How does a small protein grip a surface that is greasy at one end and highly charged at the other? That was the problem posed by this site on a cation efflux protein from Peptostreptococcaceae. A largely hydrophobic helix led through a loop into a helix rich in glutamate, so a binder had to cover nonpolar side chains without stranding charges away from water.

Here is the target sequence: MAIFVAKVGISILISSVNELMDVSVDEEEIKELKFIVADTEGVKNLGDIKTRKHGAMAYVDLTICVDENLTVKQGHDIATKLEKHIIKHMEFVKGITVHVEPCTNCQGNKCNN

And here is the starting design, an 85-residue minibinder: HHFKIFLAALHIYLALELHKMAKRRVEGIKEEVRRRIRELEERGELTFESFMRVRREGRRKKKAAIAEYIKAHLSLQAKFIHLLN

The two are predicted to dock like this:
């Protein structure tokens, strides 16, 4: 009896912790990403954000645009800076992919991607 | 023995109640974070630093709430294992 109860109790604990730790990438997390992007030098605009969760971790794909006259190295360095900035502030983000595109004609917050 | 079956059922019931309490506490923390951000926004004090501070504090409170749940669950389990021996 006691061994069975211990097994069931541990099963409930594990299931509960997994549910409580599950990351929701919702409106608040998207707003947080937008704040971090806006705080990153060299990013001229933010395009698509795609997120998915995997247990307690999240994966983020996002597109930014940078000055079209930058070198490939300069664009990459901005993307790397953004990646580090996101991981620093959103530690539950396990994977991030930053797609870099040139901004050719920006009016307001619209850019040609 | 039917008494031991009762104790096992009571343990499961109480463990599930602890989970419900922890879930409500986590949801309450989320609501608090939304409220604090809204208040900063209404006061014109929403900056990168103030926003990130509120978000970090909320995440810290969530981690603490989960840690307390784990402690409570394990304490409950130890008591019922003792009673069943």

All structures and effects on binding were computed with a model of the interface, and none was measured. The binder had two helices joined by a loop, and each trial applied mutations chosen by a script to the running best.

## Trial 1: R34T/Y69R

We began with R34T/Y69R. On the binder's first helix, R34 formed a salt bridge with target E28. On its second, Y69 lay against target L13, S16, V17 and L20 and hydrogen-bonded to the serine.

With this pair in place, the target was predicted to be engaged worse than by the starting design. R69 kept the hydrogen bond but gave up the ring's packing, while T34 hardly reached E28. Either loss could have been responsible.

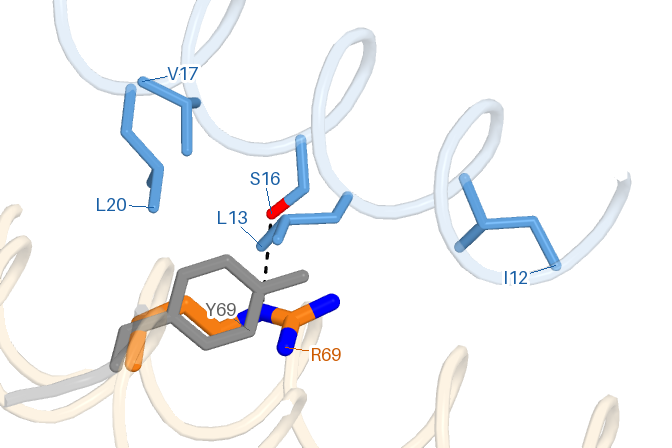
Y69R beside target L13, S16, V17 and L20, with the old side chain gray, the new one orange and target residues blue. Throughout, dashed lines are the polar contacts of just the one model drawn; some don't hold up in repeat predictions, and the text doesn't count them.

## Trial 2: F48N/L84P

F48N/L84P changed opposite ends of the second helix. F48 spread across target F35, I36, D39, H85 and H89, and L84 covered target M1 and V5.

The model said the pair weakened the interface. N48 retained only F35, and P84 had no lasting contact. Lost hydrophobic cover was a plausible cause, though proline can also disturb a helix.

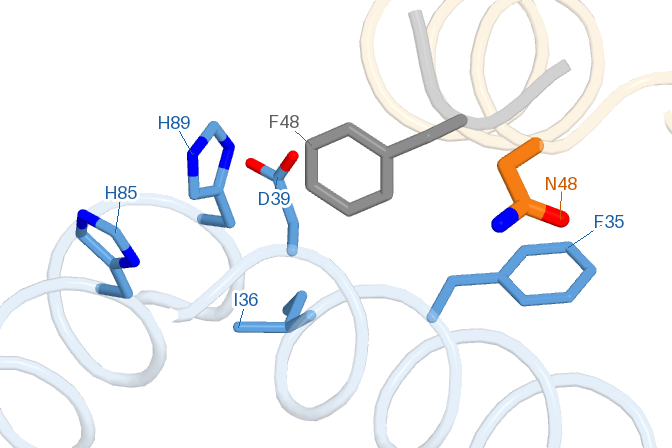
F48N with target F35, I36, D39, H85 and H89.

## Trial 3: F51R/M52R

F51R/M52R put positive charges side by side on the second helix. F51 had rested against target K31, E32 and F35, and M52 against target E32, I36 and H89.

The mutations made predicted binding weaker. R51 kept its neighbours, added salt bridges to target E28 and E32, and hydrogen-bonded to the E28 backbone. But R52 held only H89, and binder R34 and R59 lost their salt bridges. Perhaps the new ion pairs merely displaced existing ones while packing was given away.

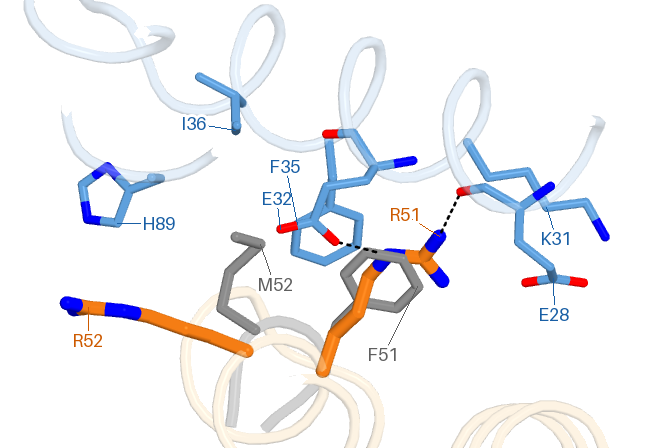
F51R/M52R among target E28, K31, E32, F35, I36 and H89.

## Trial 4: F48M/R55M

F48M/R55M, also on the second helix, replaced the ring on the target's F35 patch and an arginine that touched target E28 and paired with E29 and E32.

With both methionines in place, modelled engagement was better, and this became the running best. M48 touched just F35 and D39, while M55 lay along E28, E29 and E32. Binder K30 and R34 gained salt bridges to target D26. Remember that glutamate has a hydrocarbon stem, which may have suited methionine, though neither mutation was tested alone.

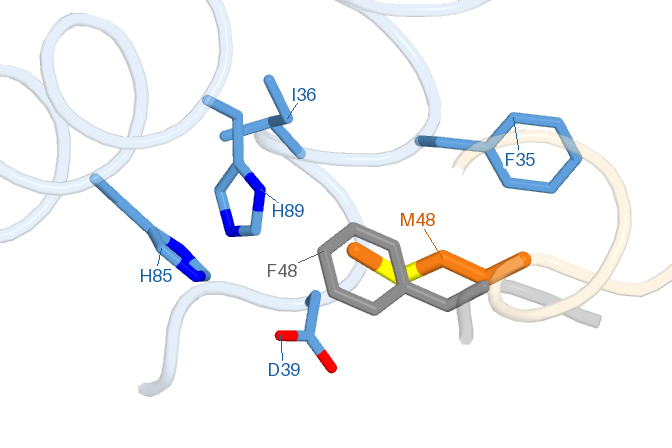
F48M with target F35, I36, D39, H85 and H89.

## Trial 5: E41Y/L84F

E41Y/L84F introduced an aromatic ring on each helix. In the running best, E41 paired with target K31, and L84 still covered target M1 and V5.

According to the model, this weakened the interface greatly. F84 kept the leucine's contacts, but Y41 found no steady partner. Binder K30 also lost target D26, and binder K62 its hydrogen bond to the target's D22 backbone. These polar losses seemed the likelier explanation.

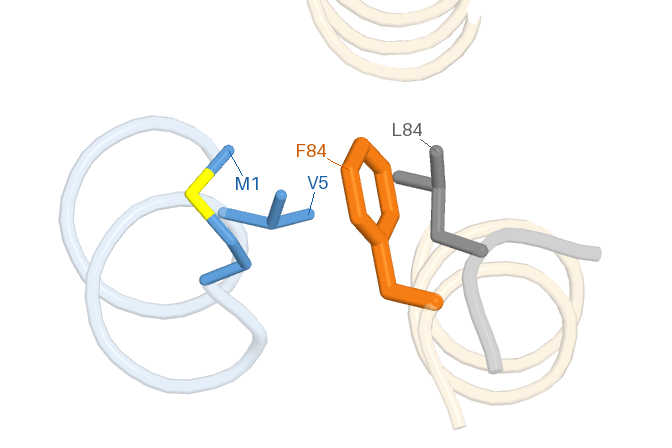
L84F next to target M1 and V5.

## Trial 6: R34Y

R34Y changed just the first-helix arginine that now bridged target D26 and E28.

It made computed binding weaker. Y34 only grazed target K31, and the bridge from binder E41 to that lysine disappeared too. Because the mutation came alone, we could assign it the loss, probably because a neutral ring could not stand in for a positive charge beside those acids.

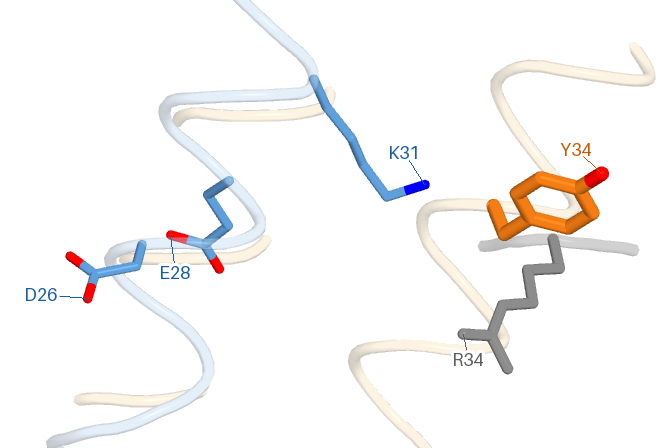
R34Y near target D26, E28 and K31.

## Trial 7: R34M/I70G

R34M/I70G took that same arginine away from target D26 and E28, and removed a second-helix side chain that touched target V17.

With these in place, predicted engagement was far worse than for the running best. M34 leaned on target K31 without replacing the salt bridges, and G70 only brushed target L13. Missing charge at position 34 again fit the result, and glycine may have added a cavity and a looser helix.

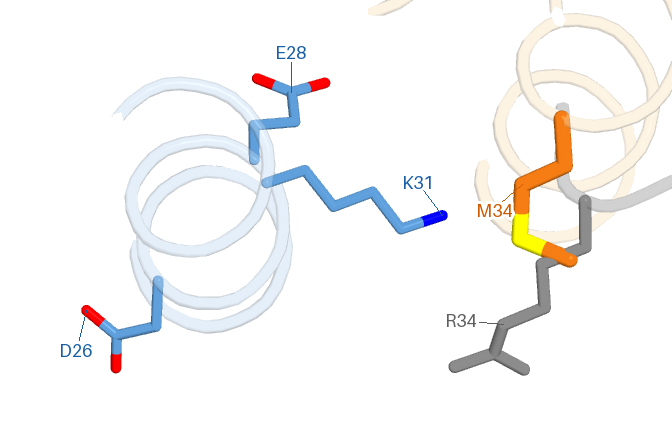
R34M near target D26, E28 and K31.

## Trial 8: A22H/L46K

A22H/L46K altered a first-helix alanine nestled against target L20 and a loop leucine at the edge of target K31.

The model reported a much weaker interface. H22 scarcely met L20, K46 settled against target F35, and binder K30 and R34 both lost target D26. Histidine may have been too bulky, or the new lysine may have been repelled by K31.

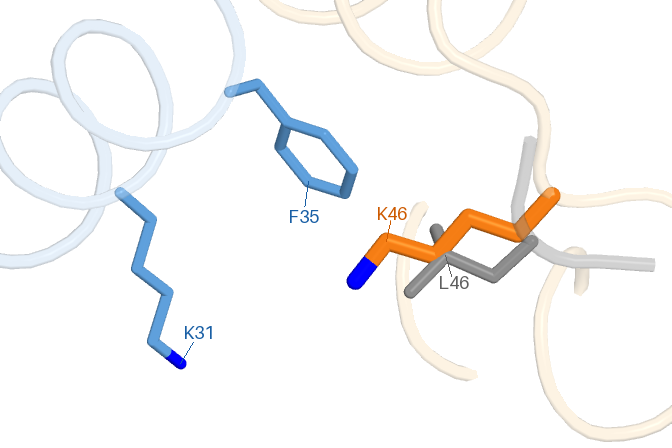
L46K beside target K31 and F35.

## Trial 9: L46D

L46D gave the opposite charge to that loop position, where leucine had made only glancing contact with target K31.

This made predicted binding stronger, and it was carried forward with the methionines. D46 formed a salt bridge with K31, and no other contact changed. Here the inference was unusually clean: a nearly idle side chain had become a complementary charge.

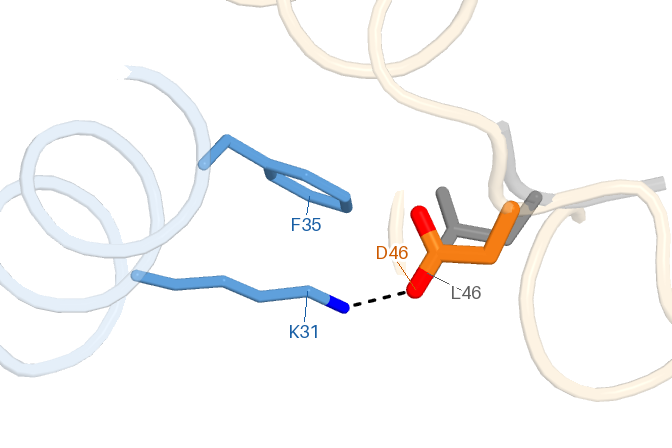
L46D beside target K31 and F35.

## Trial 10: K62F

K62F replaced a second-helix lysine that lay against target M21 and hydrogen-bonded to the backbone of target D22.

With phenylalanine there, the target was engaged far worse in the model. F62 kept M21 but could not donate the hydrogen bond. New contacts appeared around target V23 and S24, while others, including binder K30's bridge to target D26, vanished. The lysine had probably helped position the target's loop.

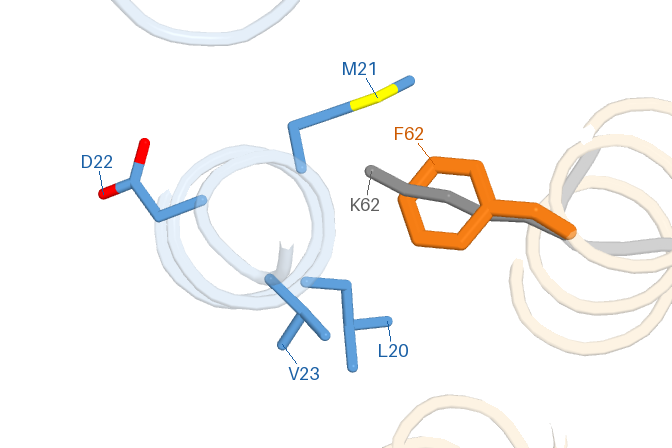
K62F with target L20, M21, D22 and V23.

## Trial 11: I81V

I81V trimmed one carbon from a side chain that met target A6, late in the binder's second helix.

The model said the interface remained about as good, so the running best stayed. V81 still reached A6, and binder Q77 and L84 picked up target I10 and A2, respectively. Apparently the extra carbon was dispensable.

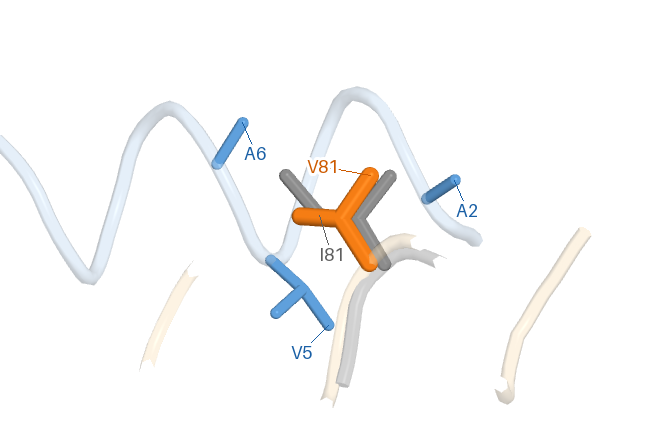
I81V with target A2, V5 and A6.

## Trial 12: I12V/F51W

I12V/F51W shrank one side chain and enlarged another. Binder I12, on the first helix, touched target V8 and the target's own I12, while F51 sat among target E28, K31, E32 and F35.

Together they made predicted binding much weaker. V12 lost V8, W51 lost E32, and binder R34 and K62 let go of target D26 and D22. The larger ring might have shifted the fit, although valine's share was unknown.

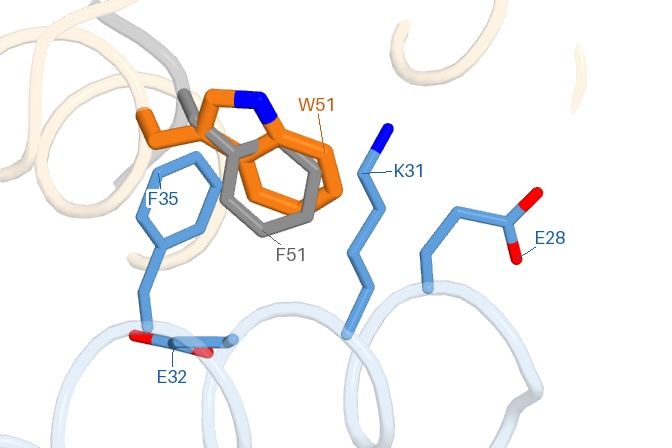
F51W among target E28, K31, E32 and F35.

## Trial 13: K4A/M52Q

K4A/M52Q changed a first-helix lysine touching target M1 and the methionine against target E32, I36 and H89.

With this pair, computed engagement fell below the running best. A4 still touched M1. Q52 hydrogen-bonded to H89 but lost E32 and I36, just as arginine had. That repetition suggested a polar bond was poor compensation for methionine's packing.

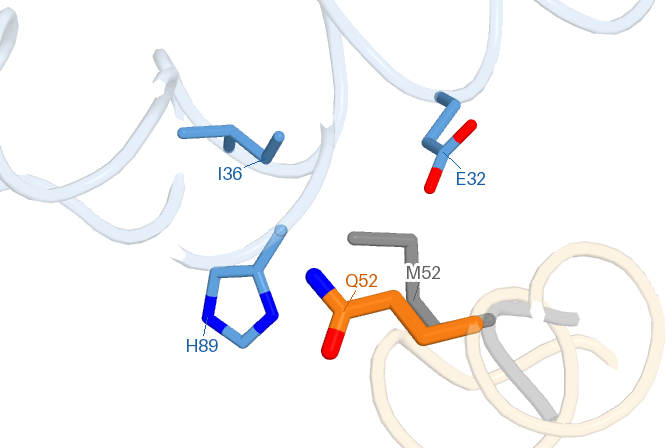
M52Q with target E32, I36 and H89.

## Trial 14: I12P/F51H

I12P/F51H revisited the isoleucine facing target V8 and I12, and the ring among target E28, K31, E32 and F35.

The model said this strengthened the interface, and both mutations joined the running best. H51 kept the ring's contacts and hydrogen-bonded to the E28 backbone, while binder D46 gained target F35. A compact polar ring plausibly suited these charged surroundings, but R51 had made that bond in a losing design, so the bond alone guaranteed nothing. P12 hardly met the target, and contacts did not explain its role.

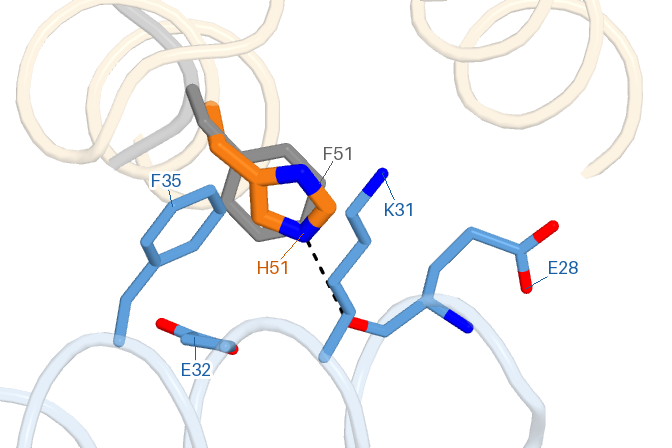
F51H among target E28, K31, E32 and F35.

## Trial 15: M55R/I66V

On the second helix, M55R/I66V restored arginine where methionine lay along target E28, E29 and E32, and shortened an isoleucine touching target L20 and M21.

The pair made modelled binding far weaker. R55 regained its bridges to E29 and E32, and V66 kept its neighbours, but binder K30 and R34 lost target D26. This mirrored trial 4 and suggested that R55 interfered with the D26 pairings, though valine could also have contributed.

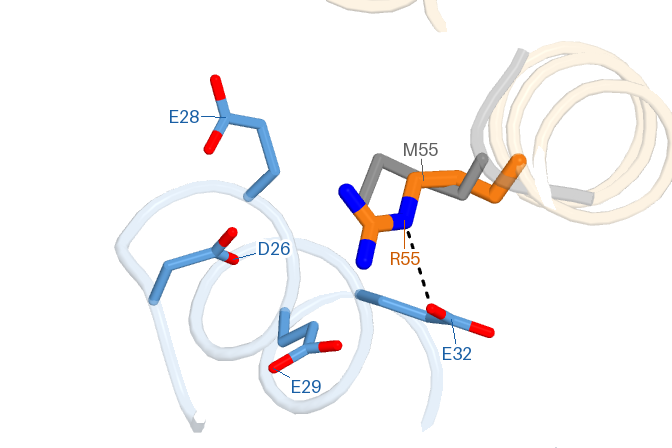
M55R near target D26, E28, E29 and E32.

## Trial 16: A8V/K30R

A8V/K30R lay on the first helix, where A8 skimmed target M1 and V5, and K30 paired with target D26.

With both in place, the target was predicted to be engaged about as well as before, and neither was kept. Binder V8 reached target F4, and R30 bridged target D26, E28 and E29. The added contacts brought no clear gain, perhaps because exposed ion pairs must compete with water.

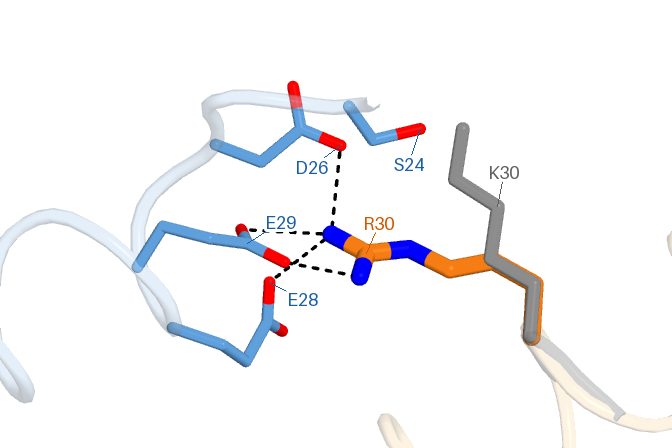
K30R near target S24, D26, E28 and E29.

## Trial 17: L16P/K23R

L16P/K23R changed a first-helix leucine in faint contact with target I12 and a lysine paired with target E19.

The model found the interface weakened. R23 preserved the salt bridge, P16 made no stable contact, and binder Q77 lost a hydrogen bond to the target's I10 backbone. Proline may have distorted the helix here, even though position 12 had accepted one.

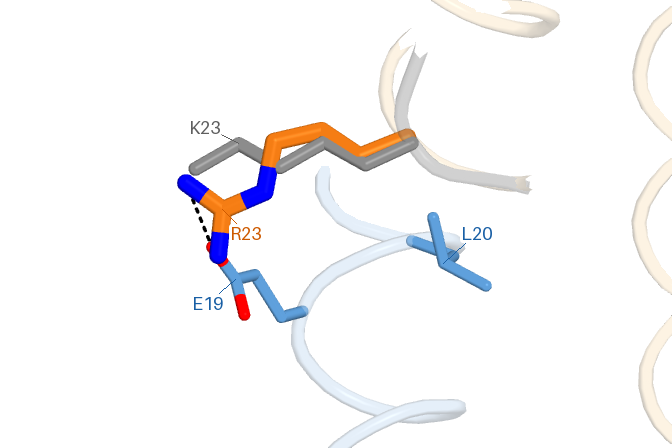
K23R beside target E19 and L20.

## Trial 18: Y69F

Y69F removed only the hydroxyl from the tyrosine that covered target L13, S16, V17 and L20 and hydrogen-bonded to S16.

It made predicted binding essentially no different, and tyrosine stayed. F69 kept the packing without the hydrogen bond, the reverse of arginine in trial 1. The ring therefore seemed to be the useful part.

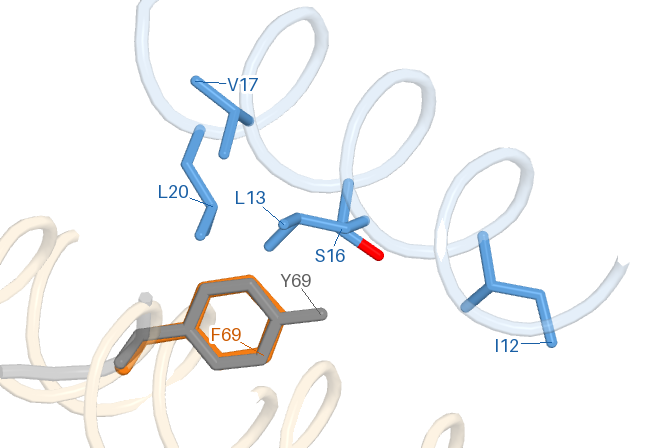
Y69F beside target L13, S16, V17 and L20.

## What the predictions favored

The overall best carried I12P/L46D/F48M/F51H/R55M. Its interface was modelled with confidence, and its predicted binding was far better than that of the start.

Here is its sequence: HHFKIFLAALHPYLALELHKMAKRRVEGIKEEVRRRIRELEERGEDTMESHMRVMREGRRKKKAAIAEYIKAHLSLQAKFIHLLN

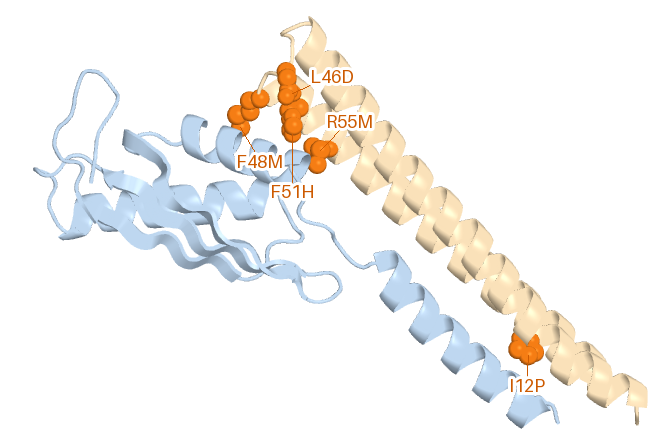
The whole final complex, with the target pale blue, the binder pale orange and side chains that differ from the start as orange spheres.

So what did this target want? Along its hydrophobic helix, the predictions favored nonpolar cover: an aromatic ring at binder position 69, supported by A22, I66, I70 and L84, with isoleucine or valine at 81. Around its charged stretch, they favored well-placed partners: lysine or arginine at binder position 30 and arginine at 34 for target D26, binder K62 for the target's D22 backbone, and binder E41 and D46 for target K31. Against the target's glutamate-rich helix, they favored methionines at binder positions 48, 52 and 55 and histidine at 51, although that evidence came from paired mutations.

The predictions argued against neutralizing binder R34 or putting a ring in place of K62. Less directly, they also counted against lysine at 46, tryptophan at 51, polar residues at 52 and glycine at 70, and against any new salt bridge that came at the expense of those to target D26.